Interviewer: Small ribosomal subunit protein uS8 from Sorangium cellulosum presents exposed aromatic rings among charged side chains. How does a binder cover the greasy parts while satisfying the polar groups beside them?

The target is: MMTDPIADMLTRIRNAALARHDRTEVPASRIKAAVAEILKSEGFIADVRETEGEGPKKLTIVLKYGRDRQSAIDGVRRVSRPGRRVYVRHDRIPRVFSGLGISILSTSRGLMSDRDARRLKMGGELICEVW

The starting minibinder, of 80 residues, is: GPKTIEEAMNYASELMLELIMESGSDEEEERKIEIEVFRLLIENLKEIKEEQKKKGEEEEVKYLDRLIKKFEKAVEELEQ

Here is the predicted structure of the unmutated complex.
């Protein structure tokens, strides 16, 4: 039973990065795809693809490594959790390591990066941080 | 203190969020919090680096040097 699918995906991504794997897979969902697309657009992963064909849908997350084989992801943190939700106003969205990382918010207009949330003046639930 | 880079980064991130959320909407107070947390992170990373040096982990030491410099630059920019 999966009680926090976003945390599960973030953990699988972190574990794959630590192990220097080329990719990892998670069960597909709209929320997971949205998080992964933000990670891709911000340069933390190389690609996200949904499998085609028969059977349960999966997301393939292609990891990104730089010089000296260091992962583009140094870490991830699940911020808001079942049982302890964290909400912020648009003018109180903290920067992650002064902009070296990002956060991802769930807003009334969907999931977006902290940068996009500030620009659009939208607050919401702090889902996770990535750096 | 934290024994791994991951532990140090998670601690700093969690501490930063907690302190910022407890502060008022004062930009100067938030800036001071950021500087203080980054300095703590840098200290922790330097301790981890010394442990890795003792173990002869040269690649990990190089990585830690890059991280420390990145956060030291961030502190310099915040102090301007």
């Amino acid at each position: 039973m999966m009680t926090d699918p976003i945390a599960d995906m973030l953990t699988r991504i972190r574990n794959a990065a630590l192990a220097r794997h080329d990719r990892t897979e998670v069960p597909a969902s709209r929320i997971k795809a949205a998080v992964a697309e933000i990670l891709k657009s911000e340069g933390f992963i190389a690609d996200v693809r949904e499998t085609e064909g028969e059977g349960p849908k999966k997301l393939t997350i292609v990891l990104k490594y730089g010089r000296d084989r260091q992962s583009a992801i140094d870490g991830v943190r699940r911020v808001s959790r079942p049982g302890r939700r964290v909400y912020v106003r648009h003018d109180r969205i903290p920067r992650v390591f002064s902009g070296l990382g990002i956060s991802i918010l769930s807003t009334s207009r969907g999931l977006m990066s902290d940068r996009d949330a500030r620009r659009l003046k939208m607050g919401g639930e702090l889902i996770c941080e990535v750096w | 203190g934290p024994k791994t880079i991951e532990e140090a980064m998670n601690y700093a991130s969690e501490l930063m969020l907690e302190l910022i959320m407890e502060s008022g909407s004062d930009e100067e107070e938030e800036r001071k919090i950021e500087i203080e947390v980054f300095r703590l992170l840098i200290e922790n990373l330097k301790e981890i680096k010394e442990e890795q040096k003792k173990k002869g982990e040269e690649e990990e030491v190089k990585y830690l040097d890059r991280l420390i410099k990145k956060f030291e630059k961030a502190v310099e920019e915040l102090e301007q």

Designer: Every structure and outcome here is a model's prediction, so experiments might tell a different story. Each design edits the incumbent, the best binder so far, and is compared with it. Residues belong to the binder unless I assign them to the target.

Interviewer: Gain, loss or no change from L to M at position 41 and F to Y at position 71?

Designer: A predicted loss. L41 and F71 both rest against target F97, with F71 also reaching target L100. A flexible chain or an added hydroxyl may suit that greasy patch poorly, but the variant cannot be placed reliably.

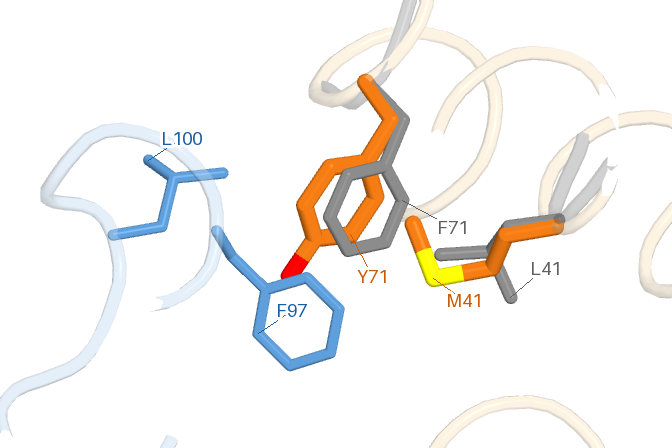
L to M at position 41 and F to Y at position 71 are overlaid on the earlier pose, with old side chains gray, new ones orange, and target F97 and L100 blue. Each close-up shows one of several predicted models, with close polar atoms joined by dashes; the discussion ignores those that don't recur across predictions.

Interviewer: Does E to L at position 14, with K to G at position 70, sacrifice binding strength?

Designer: Yes, predicted strength falls. E14 lies against target R77, and K70 against target L100. The new arrangement is uncertain, though glycine could loosen the third helix, and leucine removes a charge complementary to arginine.

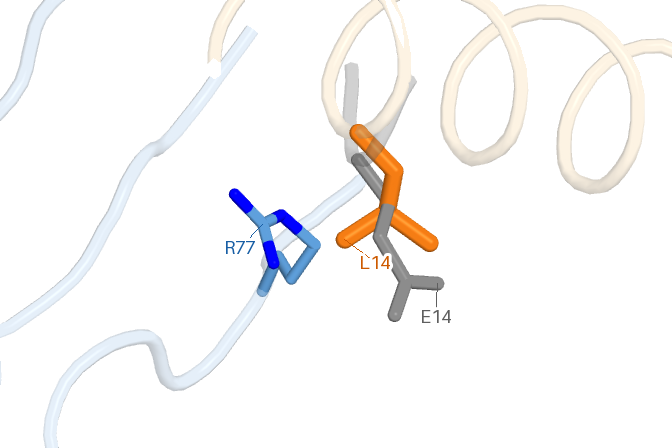
E to L at position 14 appears with target R77.

Interviewer: Is M to V at position 9, with L to F at position 41, harmful or helpful?

Designer: Harmful, the model suggests. Both original residues touch target F97, and M9 also meets target W131. Valine may be too short or phenylalanine too bulky, but no dependable pose emerges.

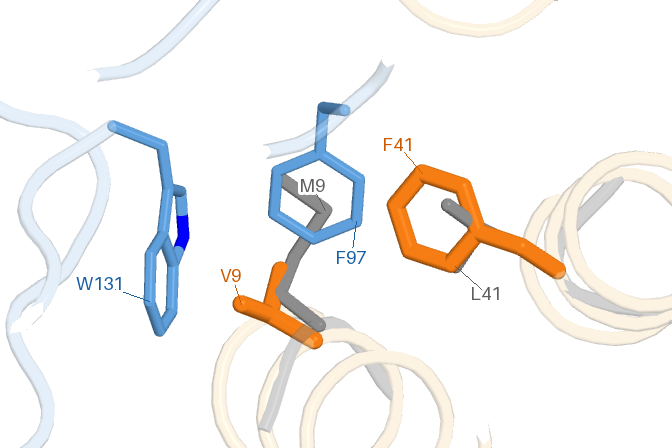
M to V at position 9 and L to F at position 41 are overlaid on the earlier pose beside target F97 and W131.

Interviewer: How do N to D at position 10 and S to W at position 23 alter the interaction?

Designer: It is predicted to weaken. N10 touches target W131, while loop residue S23 makes a backbone hydrogen bond to target R92. The variant's placement is unresolved, leaving the cause open.

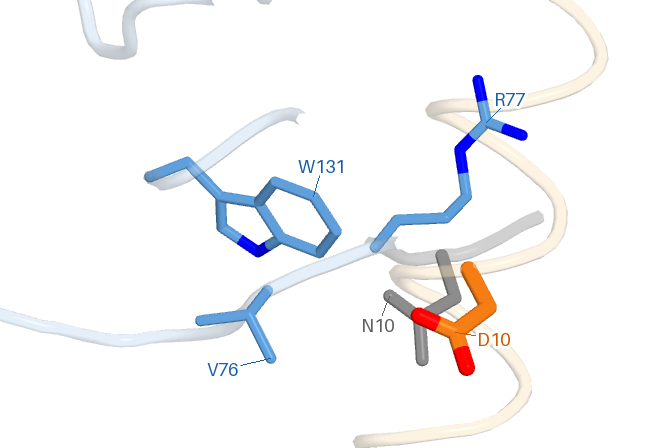
N to D at position 10 appears with target V76, R77 and W131.

Interviewer: Gain, loss or no change from N to E at position 10 and E to Q at position 14?

Designer: Essentially no predicted change, so the incumbent stays. Q14 still leans on target R77, while position 10 leaves target W131. Elsewhere, I20 gains contact with target P94 and E34 loses its salt bridge to target R95, perhaps balancing out.

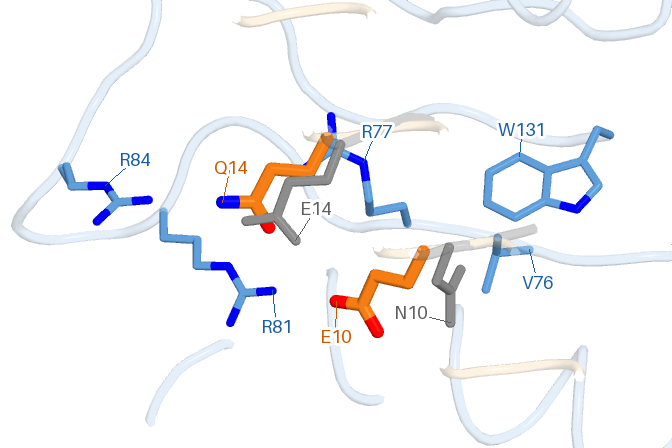
N to E at position 10 and E to Q at position 14 appear with target V76, R77 and W131.

Interviewer: Does M to Q at position 9, with S to Q at position 25, sacrifice strength?

Designer: No, predicted strength improves greatly, making this the incumbent. Q9 gives up methionine's contact with target F97 but still packs against target W131, adding hydrogen bonds to it and to the backbone of target D74. Position 25 trades a hydrogen bond to target R92 for packing. Q9's well-partnered amide is a plausible cause, though the edits are not separated.

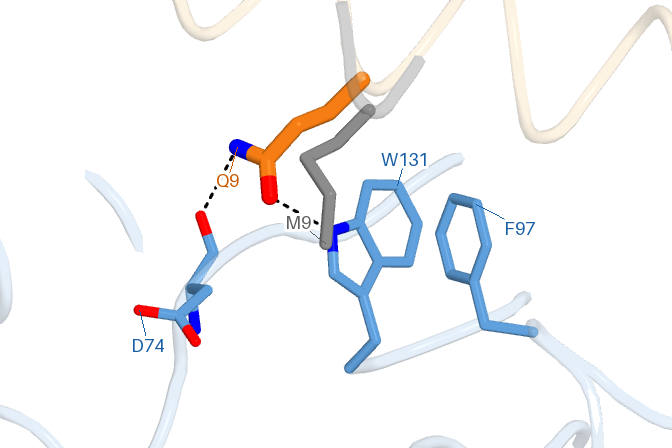
M to Q at position 9 appears with target D74, F97 and W131.

Interviewer: Is N to Q at position 10, with Q to W at position 25, harmful or helpful?

Designer: Harmful, by prediction. Q10 gains a hydrogen bond to the backbone of target V76, and W25 spreads across target R92, I93 and P94. However, I20 and S23 lose backbone hydrogen bonds to target R92, so the bulky ring may displace the loop.

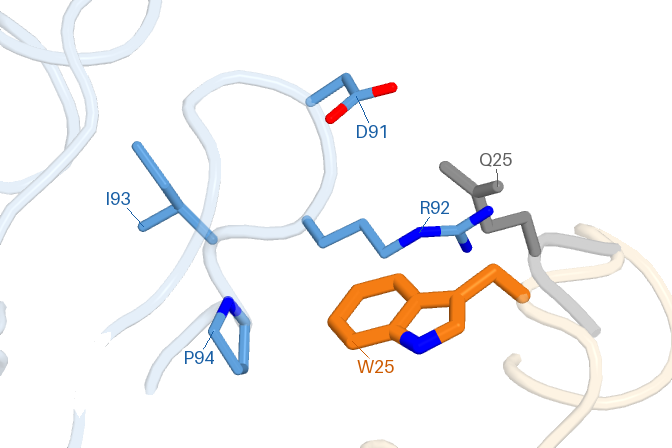
Q to W at position 25 appears with target R92, I93 and P94.

Interviewer: On this incumbent, how do N to E at position 10 and E to Q at position 14 alter the interaction?

Designer: The modelled interaction is diminished. Position 10 still only grazes the target and position 14 still meets target R77, so the contacts don't explain it. A previously neutral pair can be costly in another background.

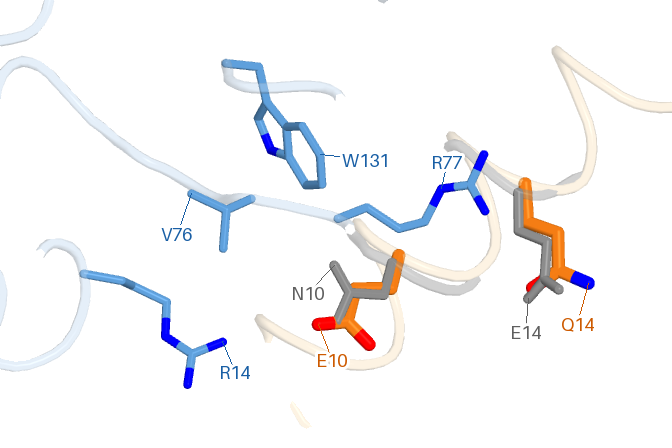
N to E at position 10 and E to Q at position 14 appear with target R14, V76, R77 and W131.

Interviewer: Gain, loss or no change from L to T at position 17 and I to Q at position 20?

Designer: A large predicted gain, and both edits carry forward. T17 keeps leucine's contact with target P94 and exchanges packing on target L126 for a hydrogen bond to target E129. Position 20 loses its backbone bond to target R92 but meets target P94 and bonds to the backbone of target R95. Both seem to combine packing with polar pairing.

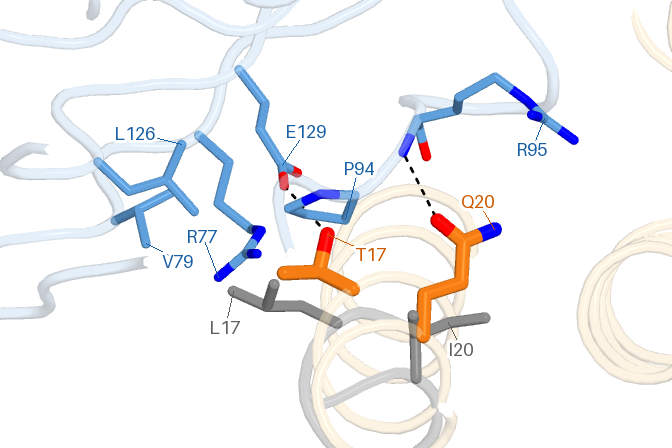
L to T at position 17 and I to Q at position 20 appear with target P94, R95, L126 and E129.

Interviewer: Does A to L at position 12, with F to Y at position 38, sacrifice strength?

Designer: Yes, predicted strength drops sharply. A12 and F38 both sit against target F97, with F38 also covering target S98 and L100. Larger side chains may crowd this patch, although the variant finds no convincing placement.

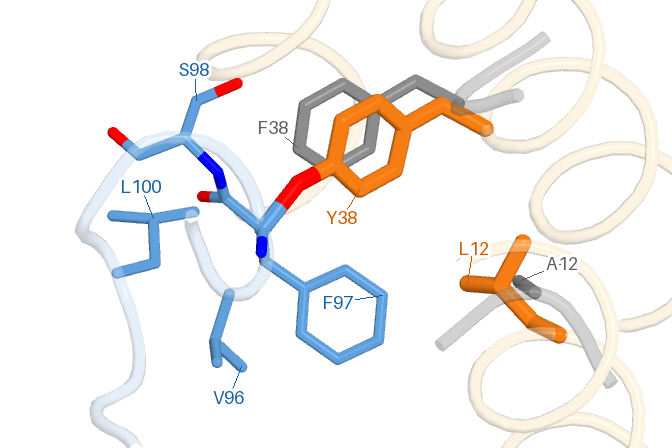
A to L at position 12 and F to Y at position 38 appear with target F97, S98 and L100.

Interviewer: Is Q to E at position 20, with E to T at position 34, harmful or helpful?

Designer: Very harmful, in the model. E20 keeps glutamine's contacts, but T34 loses the salt bridge to target R95 and the hydrogen bond to target S98. L41 also leaves target F97. That suggests position 34 matters, without clearing the new charge at 20.

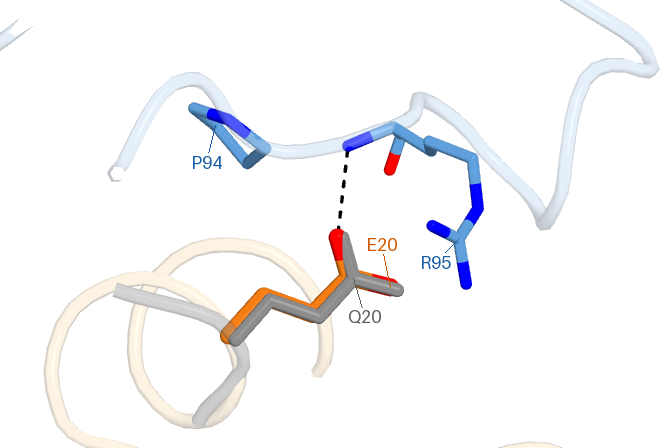
Q to E at position 20 appears with target P94 and R95.

Interviewer: How do S to Q at position 13 and F to V at position 38 alter the interaction?

Designer: It is expected to weaken greatly. Little S13 hydrogen-bonds to target R77 and E129 while nestling against target F97 and W131. Glutamine may not fit, and valine may leave a gap where F38 sits. No trustworthy pose settles this.

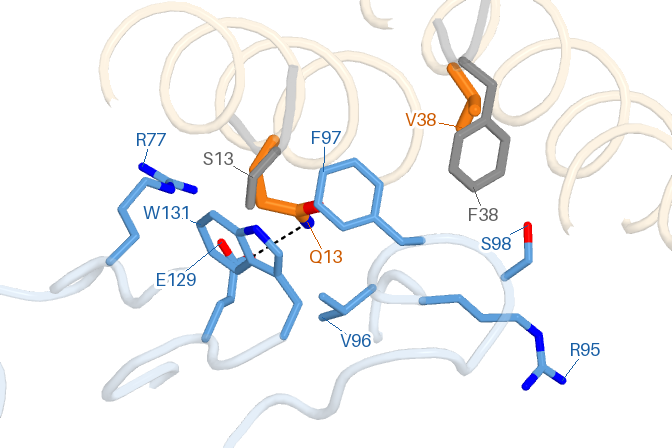
S to Q at position 13 and F to V at position 38 appear with target R77, F97, E129 and W131.

Interviewer: Gain, loss or no change from Y to T at position 63 and R to T at position 66?

Designer: A large computed loss. Y63 hydrogen-bonds to target D74 and R66 to target Q70. Neither threonine holds a lasting contact, probably for lack of reach, and L67 also leaves target D74.

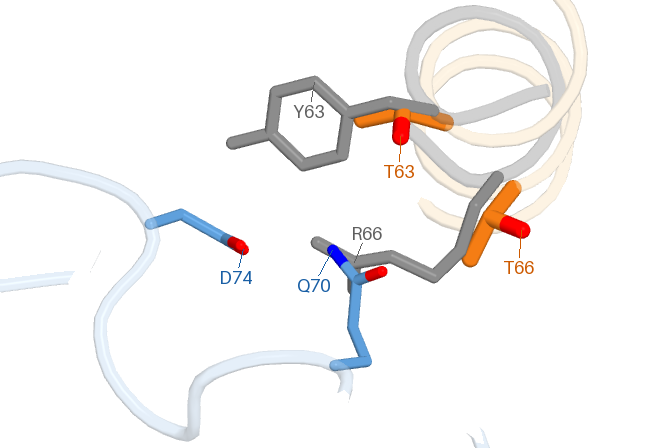
Y to T at position 63 and R to T at position 66 appear with target Q70 and D74.

Interviewer: Does E to D at position 6, with Q to L at position 20, sacrifice strength?

Designer: No, predicted strength improves, and this becomes the incumbent. D6 keeps the salt bridge to target R14 with less packing. L20 stays on target P94 but loses the bond to target R95. Leucine may suit proline's nonpolar ring, though the contacts alone don't explain the gain.

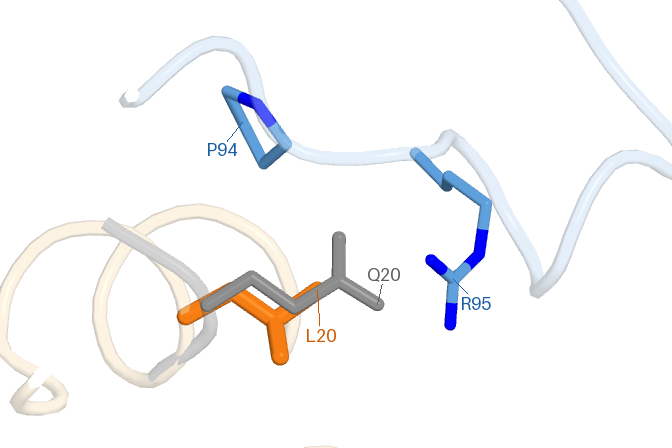
Q to L at position 20 appears with target P94 and R95.

Interviewer: Is M to V at position 16, with L to E at position 67, harmful or helpful?

Designer: Severely harmful, the prediction says. V16 loses methionine's contact with target F97. Where L67 packs against target D74, E67 brings like charges together. Repulsion and lost packing may both contribute, and Q9's bond to the target backbone disappears too.

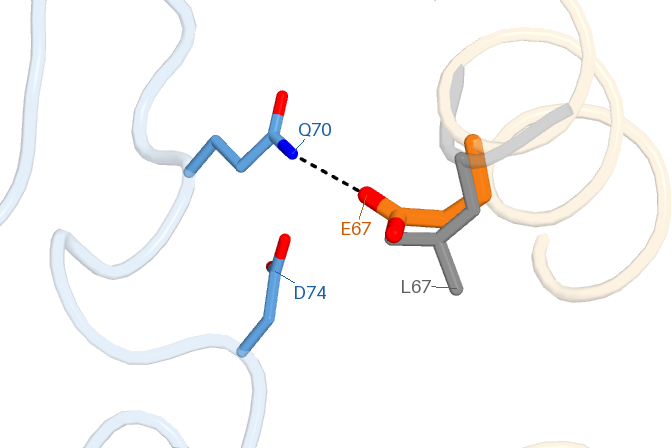
L to E at position 67 appears with target Q70 and D74.

Interviewer: How do M to L at position 21 and Y to R at position 63 alter the interaction?

Designer: They leave it about unaltered in the model, and neither is kept. L21 retains target P94, loses target V86 and V88, and adds a backbone bond to target R92. R63 gives up tyrosine's hydrogen bonds to target R14 and D74, with surprisingly little net effect.

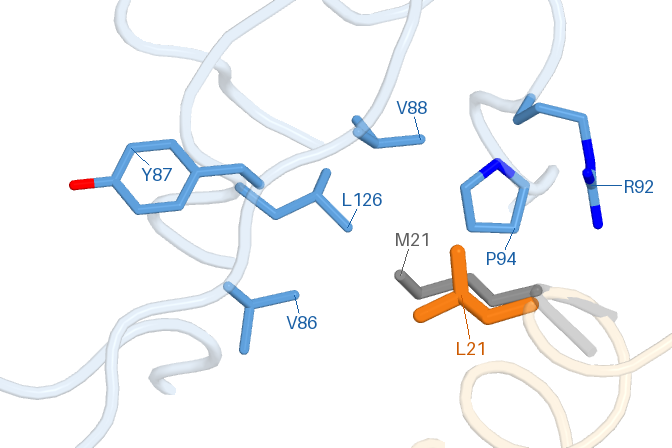
M to L at position 21 appears with target V86, V88, R92 and P94.

Interviewer: Gain, loss or no change from L to A at position 20 and R to V at position 66?

Designer: A heavy predicted loss. A20 still touches target P94, but V66 loses arginine's hydrogen bond to target Q70 and salt bridge to target D74. E34's bridge to target R95 also goes. Either shortened side chain could be responsible.

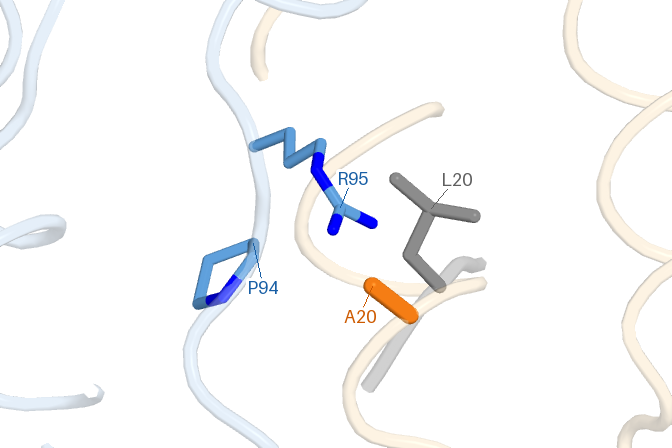
L to A at position 20 appears with target P94 and R95.

Interviewer: Does E to Q at position 14, with Y to R at position 63, sacrifice strength?

Designer: No, predicted strength is roughly preserved, and the incumbent stays. Q14 keeps contact with target R77, while R63 only brushes target L18 and D74. Tyrosine's hydrogen bonds again look dispensable when arginine replaces it.

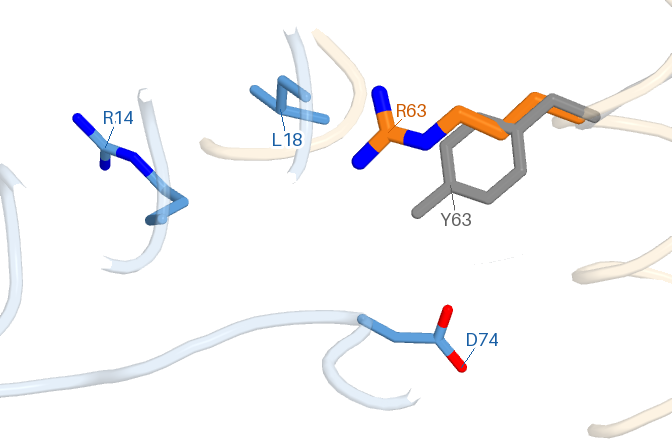
Y to R at position 63 appears with target R14, L18 and D74.

Interviewer: Which design is best overall?

Designer: The one carrying D6, Q9, T17, L20 and Q25, which is predicted to bind far better than the start, with a confidently modelled interface.

Its sequence is: GPKTIDEAQNYASELMTELLMESGQDEEEERKIEIEVFRLLIENLKEIKEEQKKKGEEEEVKYLDRLIKKFEKAVEELEQ

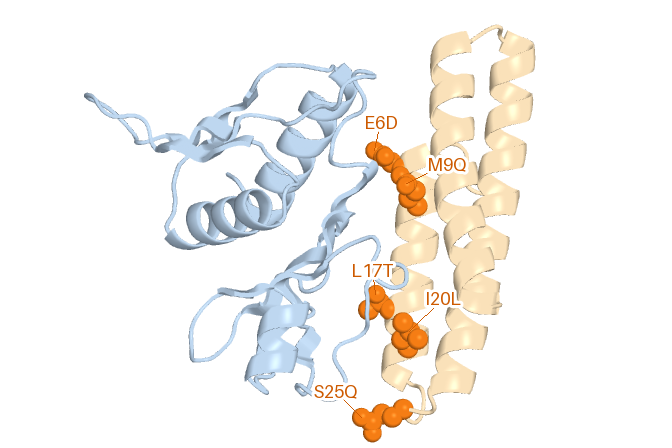
The final complex shows the target in pale blue and the binder in pale orange, with side chains that differ from the start as orange spheres.

Interviewer: What does this target want from a binder?

Designer: The predictions favor a first helix that pairs with polar groups as it packs: an acid at 6 for target R14, glutamine at 9 for target W131 and D74, and small hydroxyl residues at 13 and 17 for target E129. They favor nonpolar cover nearby, with A12, M16, F38 and L41 around target F97, F71 on target L100, and L20 and M21 on target P94. Long charged side chains complete the interface, E34 reaching target R95 and R66 reaching target Q70 and D74. Positions 14, 21 and 63 appear more tolerant.

Because the edits come in pairs, individual preferences remain inferences. Still, the predictions argue against enlarging 12 or 13, disturbing the packing around target F97, shortening 34 or 66, and placing an acid at 67 beside target D74.